Designing a minibinder against an Alteromonadales toxin

A tyrosine stands out from one helix of the target, a toxin from Alteromonadales, beside a patch of leucines bordered by a strand. The binder set against this surface is a helical miniprotein of 69 residues. All structures and mutation effects here are computed predictions, not measurements.

Target sequence: MSEYTLSNRAVDDLTRIYQYTVADFGIEQADAYLNGMQECFNLLASKPKIANNVTDIRAGYLRYLYRKHSIFFKVRTKDIFIVRVLHQQMKYELHLTS

Starting binder: MSKLEKKLRKKAEKIIKEAKKSIKKGDKKNQGRLAMMYAKLKVQVDNSDVSKELKKLVKEAFKLLKKLQ

This is the structural model for those sequences.
Amino acid sequence: MSEYTLSNRAVDDLTRIYQYTVADFGIEQADAYLNGMQECFNLLASKPKIANNVTDIRAGYLRYLYRKHSIFFKVRTKDIFIVRVLHQQMKYELHLTS
Amino acid sequence: MSKLEKKLRKKAEKIIKEAKKSIKKGDKKNQGRLAMMYAKLKVQVDNSDVSKELKKLVKEAFKLLKKLQ
């Protein structure tokens, strides 16, 4: 089974997402959201072809929408590397360049 | 130590222990799961009045996860 690995920035992204979800909806809903996203990371690790290429932004990047957030990742030899998890309304060009 | 702080400390120590084991083995397969656990822990710690010692453990957990990228 393929695995997923989170970049430093993706960890920060998820921390912020969880924080805001706890604040807005409570711990139970925040846990459900992150659990669903983890399941999505596992799905993407096994079936990366379901994601869309975003070559117009960065060569080699794939994008998959999970509810309110876009998951940006790359495929590596033994895993997928989750680069960022950004709100779908963000101008992700600015957030993927650094 | 409060009941909440004892619980959060156990979570931090678990992440640290498993991350160190993965670093010693030289494999990354658990990094994603441990990073998800860290994200939840970080928020719980930031939203709580906890000791400097626990905040230090949380910083150590993140440092170890960075080595597993």

In the starting model, binder helix 2 runs from the target's Leu6 to that tyrosine, Tyr18, while helix 3 meets target Asn8 and Val11. Mutations always refer to the binder.

1. The M36S, L68I variant is predicted to lose much of the starting affinity. Binder Met36 nestles among target Leu6, Leu34, Gln38 and Phe41, whereas the serine hydrogen-bonds to target Gln19 in a different pose. Binder Leu68 only grazes the target to begin with, so losing methionine's hydrophobic reach is the likelier cause.

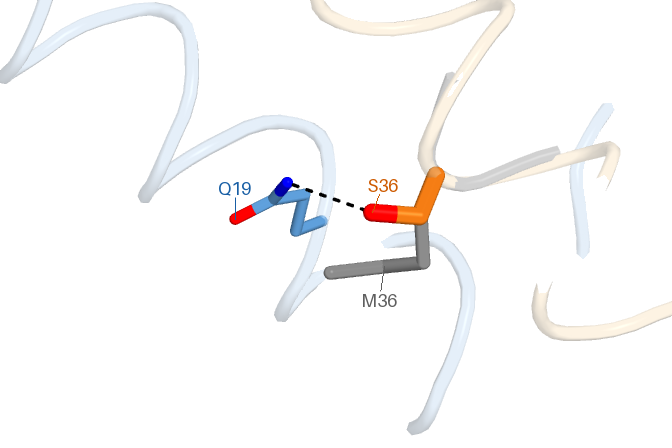
M36S with the old binder laid onto the new pose, showing the old side chain in gray, the new in orange and target Gln19 in blue. The close-ups each come from a single predicted structure, whose polar contacts are dashed; a bond that most other predictions lack is treated as absent in the text.

2. G32S with F62Y falls far below the starting design in the prediction. The binder relocates: its residue 62 leaves target Asn8 and Val11 for Ile27, Glu28 and Asp31. Binder Gly32 originally skims the target strand at Tyr4 and Leu6, where even serine may not fit, though either mutation could be responsible.

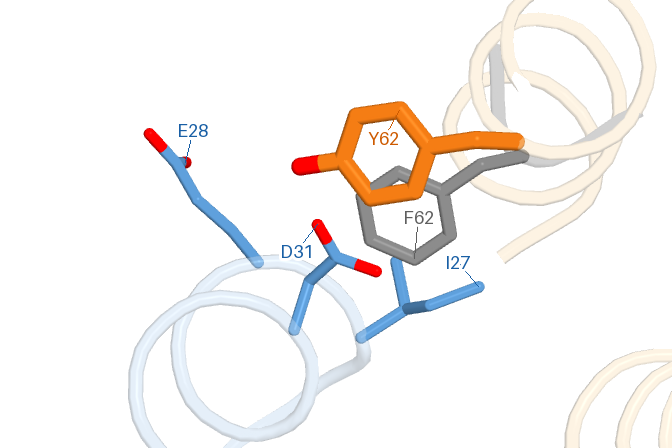
F62Y near target Ile27, Glu28 and Asp31, with the old binder laid onto the new pose.

3. With M36Q and K40H, the binder is expected to hold far more loosely. Binder Lys40 normally lies along target Tyr18 and Leu34 and hydrogen-bonds to Asn35. In the altered pose, His40 meets target Thr15 and Gln36 meets target Gln19. Both replacements probably offer the leucine patch too little hydrocarbon.

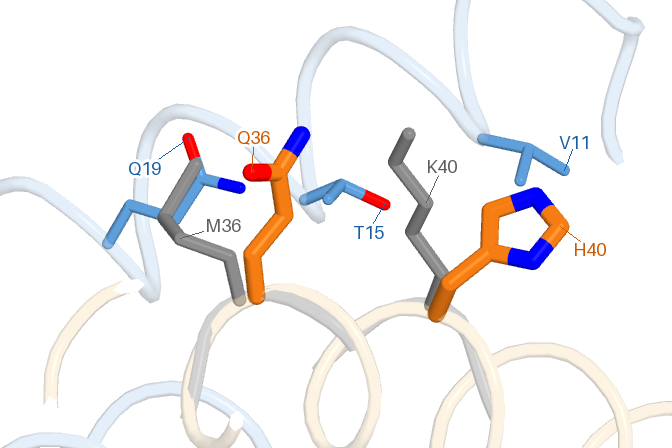
M36Q and K40H with target Val11, Thr15 and Gln19, the old binder superposed on the new pose.

4. For K28Y with G32E, predicted binding deteriorates sharply. Replacing binder Lys28 removes a positive charge near target Arg76, but the pose changes and neither new side chain finds a lasting partner. Crowding at binder position 32 is again a plausible explanation.

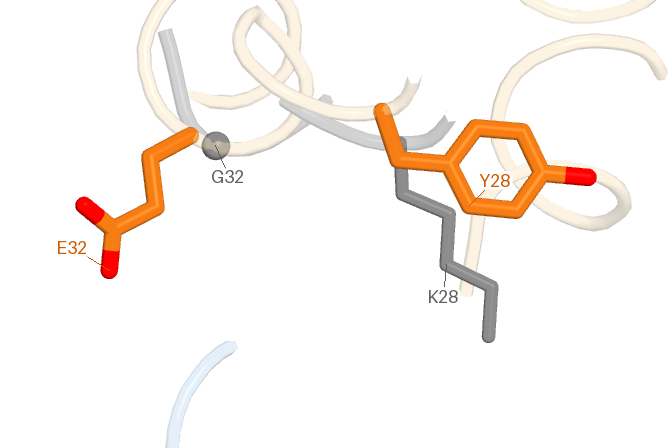
G32E and K28Y, with the old binder laid onto the new pose and no target residue near enough to draw.

5. The R33I, V43W variant is predicted to lose affinity. Binder Val43 fits against target Thr15, Tyr18 and Gln19; tryptophan gives up Thr15 and reaches Val22. Binder position 33 stays peripheral, so the ring may simply suit this helix face less well than valine does.

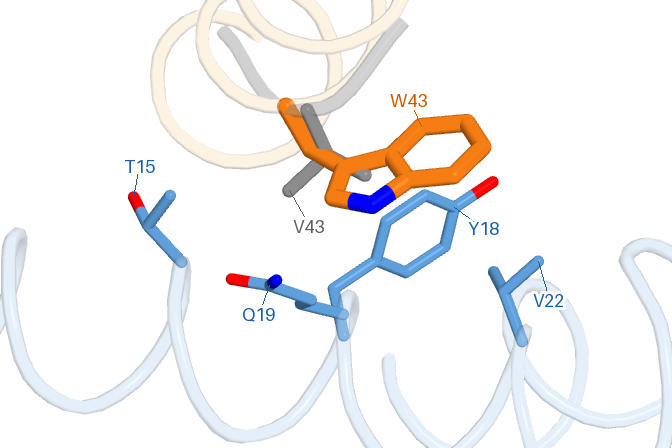
V43W beside target Thr15, Tyr18, Gln19 and Val22.

6. L34R with K67M far outperforms the starting design in the prediction, and both mutations are carried forward. Neither position steadily touches the target, before or after. Elsewhere, binder Asn30 gains a backbone hydrogen bond to target Glu3, and binder Gly32 bonds backbone to backbone with target Tyr4. The start of helix 2 may settle better against the strand, but the contacts do not reveal why, or which mutation matters.

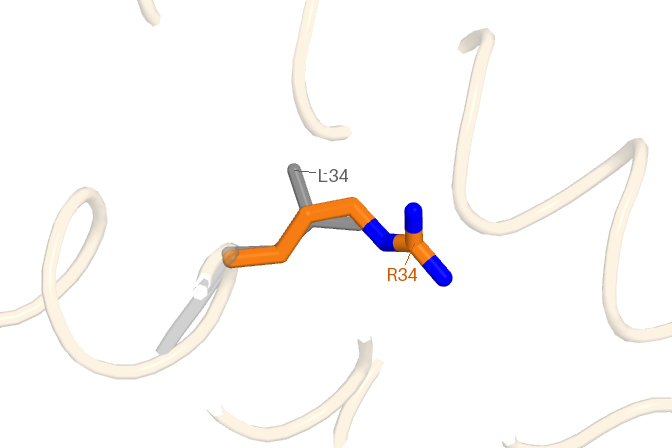
L34R, with no target residue close enough to draw.

7. With K28L and A39Y, modelled binding becomes much looser than in the best design so far. Binder Ala39 touches target Leu14 and Thr15, and tyrosine adds Tyr18 and Leu34. However, binder Met36 and Lys40 both lose target Leu34, suggesting that the ring displaces its own neighbours.

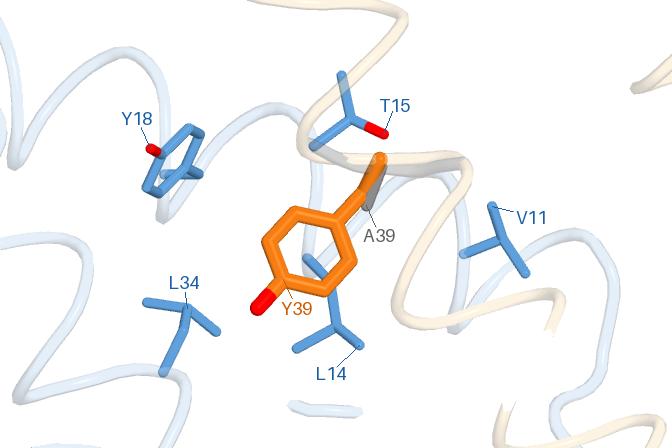
A39Y among target Val11, Leu14, Thr15, Tyr18 and Leu34.

8. For Q31L with A35V, predicted binding deteriorates greatly. Binder Gln31 rests on target Thr5 and hydrogen-bonds to the backbone of target Leu6, a residue that binder Ala35 also touches. The variant cannot be placed reliably. Leucine's side chain cannot make that bond and valine needs more room, so either could be at fault.

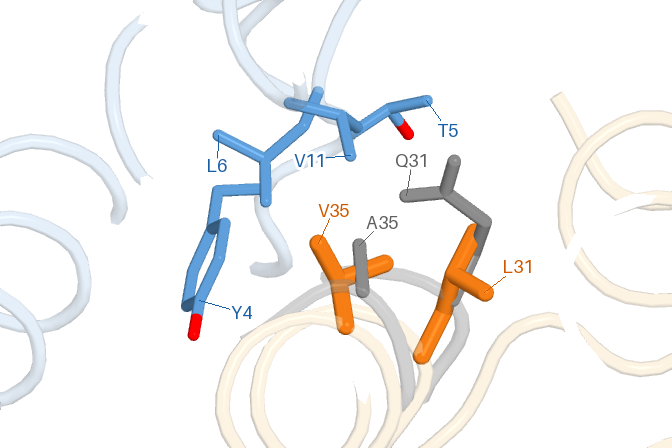
A35V and Q31L with target Tyr4, Thr5, Leu6 and Val11.

9. The K29L, K40M variant is expected to lose substantial affinity. In the best design so far, binder Lys40 also forms a salt bridge with target Asp31. Methionine keeps only target Leu34, which suggests that the charged tip matters. Binder residue 29 also loses target Glu3, and binder Ala39 and Lys42 come off the target helix.

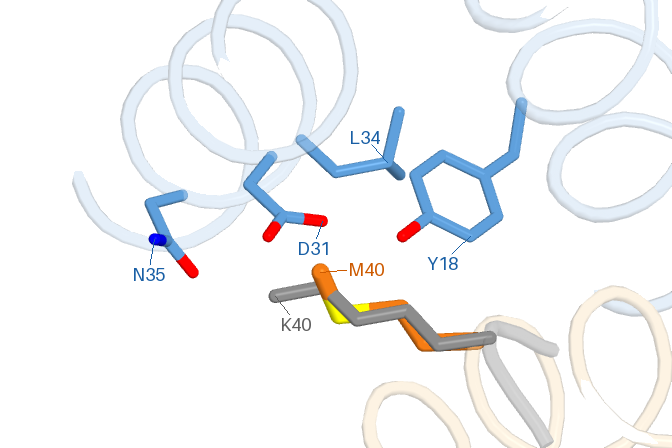
K40M beside target Tyr18, Asp31, Leu34 and Asn35.

10. G32Y with Q69Y is computed to trail the best design so far by a wide margin. No dependable pose emerges. A ring replacing binder Gly32 would probably obstruct its backbone bond to target Tyr4. Replacing binder Gln69 may also disturb its seat on target Ser7 and Phe81 and its hydrogen bond to Asn8.

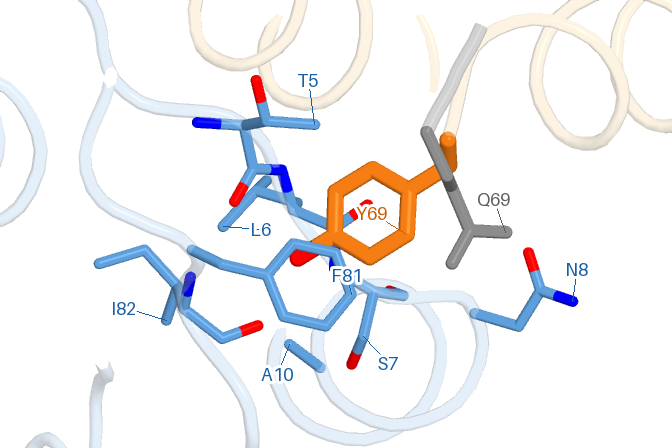
Q69Y laid onto the earlier design's pose, near target Ser7, Asn8 and Phe81.

11. With A35Y and V43I, the binder is predicted to bind far more weakly. Its placement is too uncertain to read contacts from. Isoleucine is a modest enlargement beside target Tyr18, whereas tyrosine adds considerable bulk against target Leu6, making A35Y the stronger suspect.

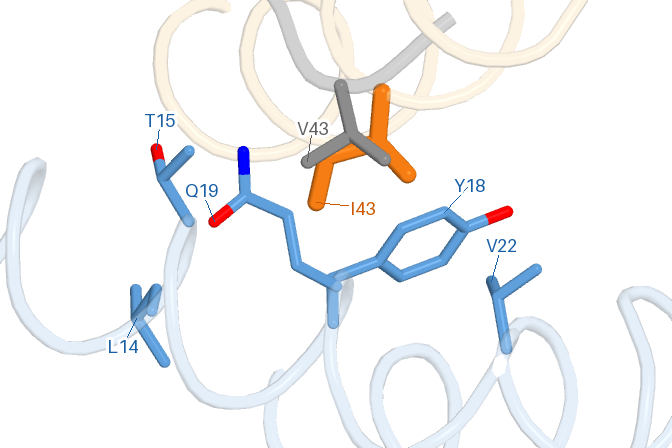
V43I with target Leu14, Thr15, Tyr18, Gln19 and Val22.

12. For K29H with V43F, modelled binding drops steeply. Histidine keeps the contact with target Glu3. Phenylalanine, like tryptophan earlier, trades target Thr15 for Val22, and binder Ala39 loses Thr15 too. An aromatic ring here may prop the two helices apart.

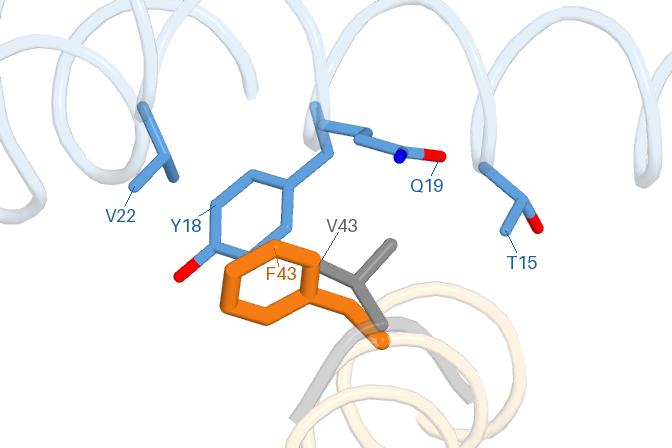
V43F against target Thr15, Tyr18, Gln19 and Val22.

13. The F62E, Q69E variant is predicted to keep about the same affinity, and is not carried forward. Binder Glu62 gives up phenylalanine's contacts and approaches the like-charged target Asp12, and the backbone bonds to target Glu3 and Tyr4 disappear. In return, binder Glu69 hydrogen-bonds to both backbone and side chain of target Asn8, while binder Leu65 and Lys66 cover target Val11. The gains and losses appear to cancel.

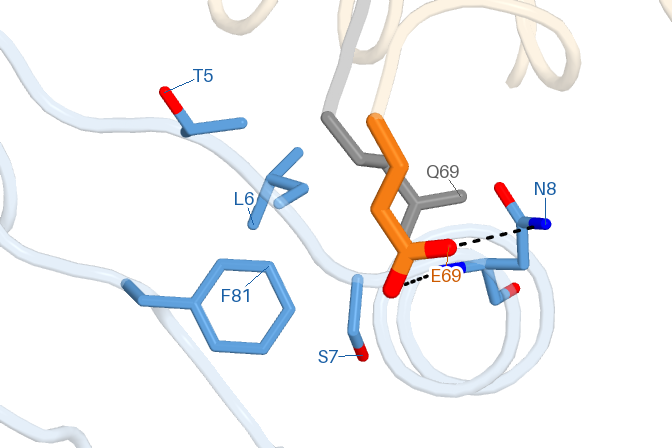
Q69E beside target Thr5, Leu6, Ser7, Asn8 and Phe81.

14. A39L with F62M underperforms the best design so far in the prediction. Leucine keeps target Leu14 and Thr15 and adds Tyr18 and Leu34, while methionine keeps target Val11 but loses Asn8. Leucine may be too large despite its added contacts, or the loss may come from helix 3.

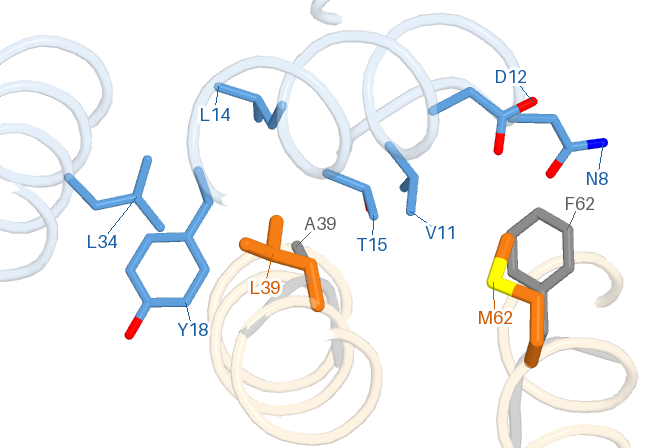
A39L and F62M with target Asn8, Val11, Leu14, Thr15, Tyr18 and Leu34.

15. With K40W and K66I, the expected grip is much looser. Tryptophan lodges among target Tyr4, Leu14, Leu34, Met37, Gln38 and Phe41, abandoning lysine's polar bonds to Asp31 and Asn35. Binder Met36 loses target Leu6, binder Ala39 leaves the target helix, and Ile66 misses target Asn8. Burying the ring seems to come at the expense of the surrounding interface.

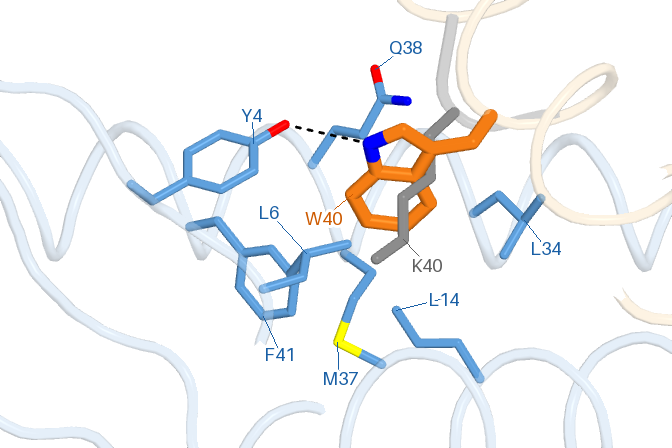
K40W among target Tyr4, Leu14, Leu34, Met37, Gln38 and Phe41, with the old binder laid onto the new pose.

16. For R33K with A39V, predicted binding improves, and both mutations are kept. Valine retains target Leu14 and exchanges Thr15 for Tyr18 and Leu34, although binder Gln69 loses a hydrogen bond to target Asn8. Binder Lys33, like the arginine, only brushes target Tyr4 and Gln38. Compact hydrophobic filling by valine is the likelier explanation, but neither mutation is tested alone.

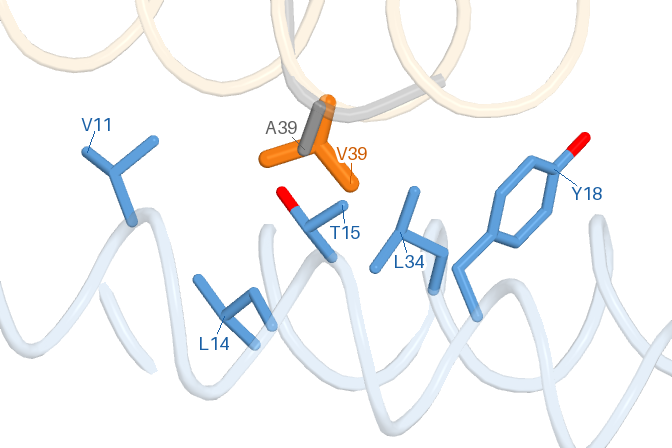
A39V among target Val11, Leu14, Thr15, Tyr18 and Leu34.

17. The K29M, V39L variant is predicted to lose a great deal of affinity. Binder position 29 remains marginal, while leucine swaps target Leu34 for Thr15. Binder Lys42 loses target Thr15, and binder Asn47 loses its hydrogen bond to target Gln19, as though the longer side chain lifts that end of helix 2.

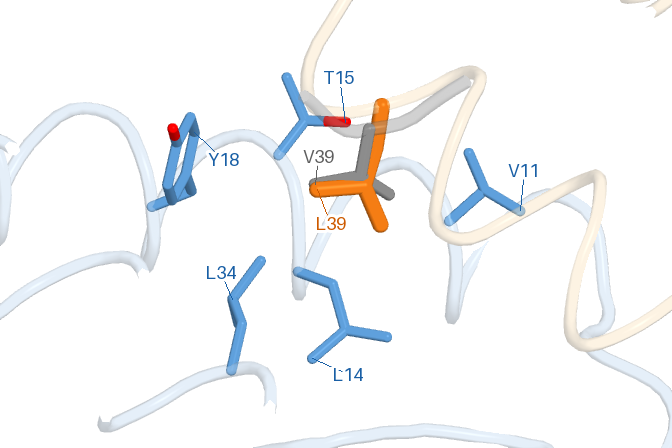
V39L with target Val11, Leu14, Thr15, Tyr18 and Leu34.

18. V39M with N47W is computed to fall far short of the best design so far. Methionine also swaps target Leu34 for Thr15, and tryptophan replaces the bond to target Gln19 with contacts to Val22 and Ala23. Binder Gln44 gains a hydrogen bond to target Tyr18, but binder Ala35 and Tyr38 lose target Leu6 and Val11, respectively. The added bulk probably unseats helix 2.

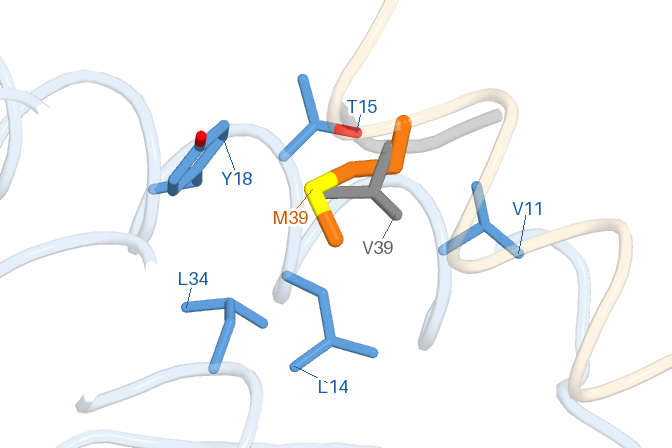
V39M beside target Val11, Leu14, Thr15, Tyr18 and Leu34.

The best design overall is variant 16, which carries R33K, L34R, A39V and K67M. It has a confidently modelled interface and is predicted to bind far better than the start.

Final binder: MSKLEKKLRKKAEKIIKEAKKSIKKGDKKNQGKRAMMYVKLKVQVDNSDVSKELKKLVKEAFKLLKMLQ

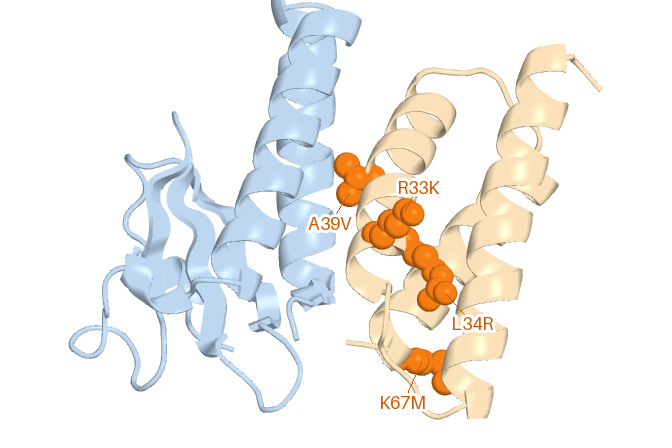
The final complex, with the target pale blue, the binder pale orange and side chains that differ from the start as orange spheres.

Because the mutations come in pairs, preferences at single positions are inferences. The predictions favor a closely seated helix 2, with a flexible hydrophobic Met36 reaching target Leu6, Leu34 and Phe41, and compact valines at 39 and 43 against target Tyr18. Binder Lys40 supplies both a hydrocarbon stem for target Tyr18 and Leu34 and a charged tip for Asp31 and Asn35. Along the target strand, the favored binder keeps Gln31 for hydrogen bonding and stays small at Gly32 and Ala35. It also carries Arg34 and Met67, a pair whose benefit appears indirect. Helix 3 looks more tolerant, accepting glutamates at 62 and 69 together. The predictions argue against polar replacements at binder position 36, losing the lysine at 40, enlarging 32 or 35, aromatic rings at 43, and anything larger than valine at 39.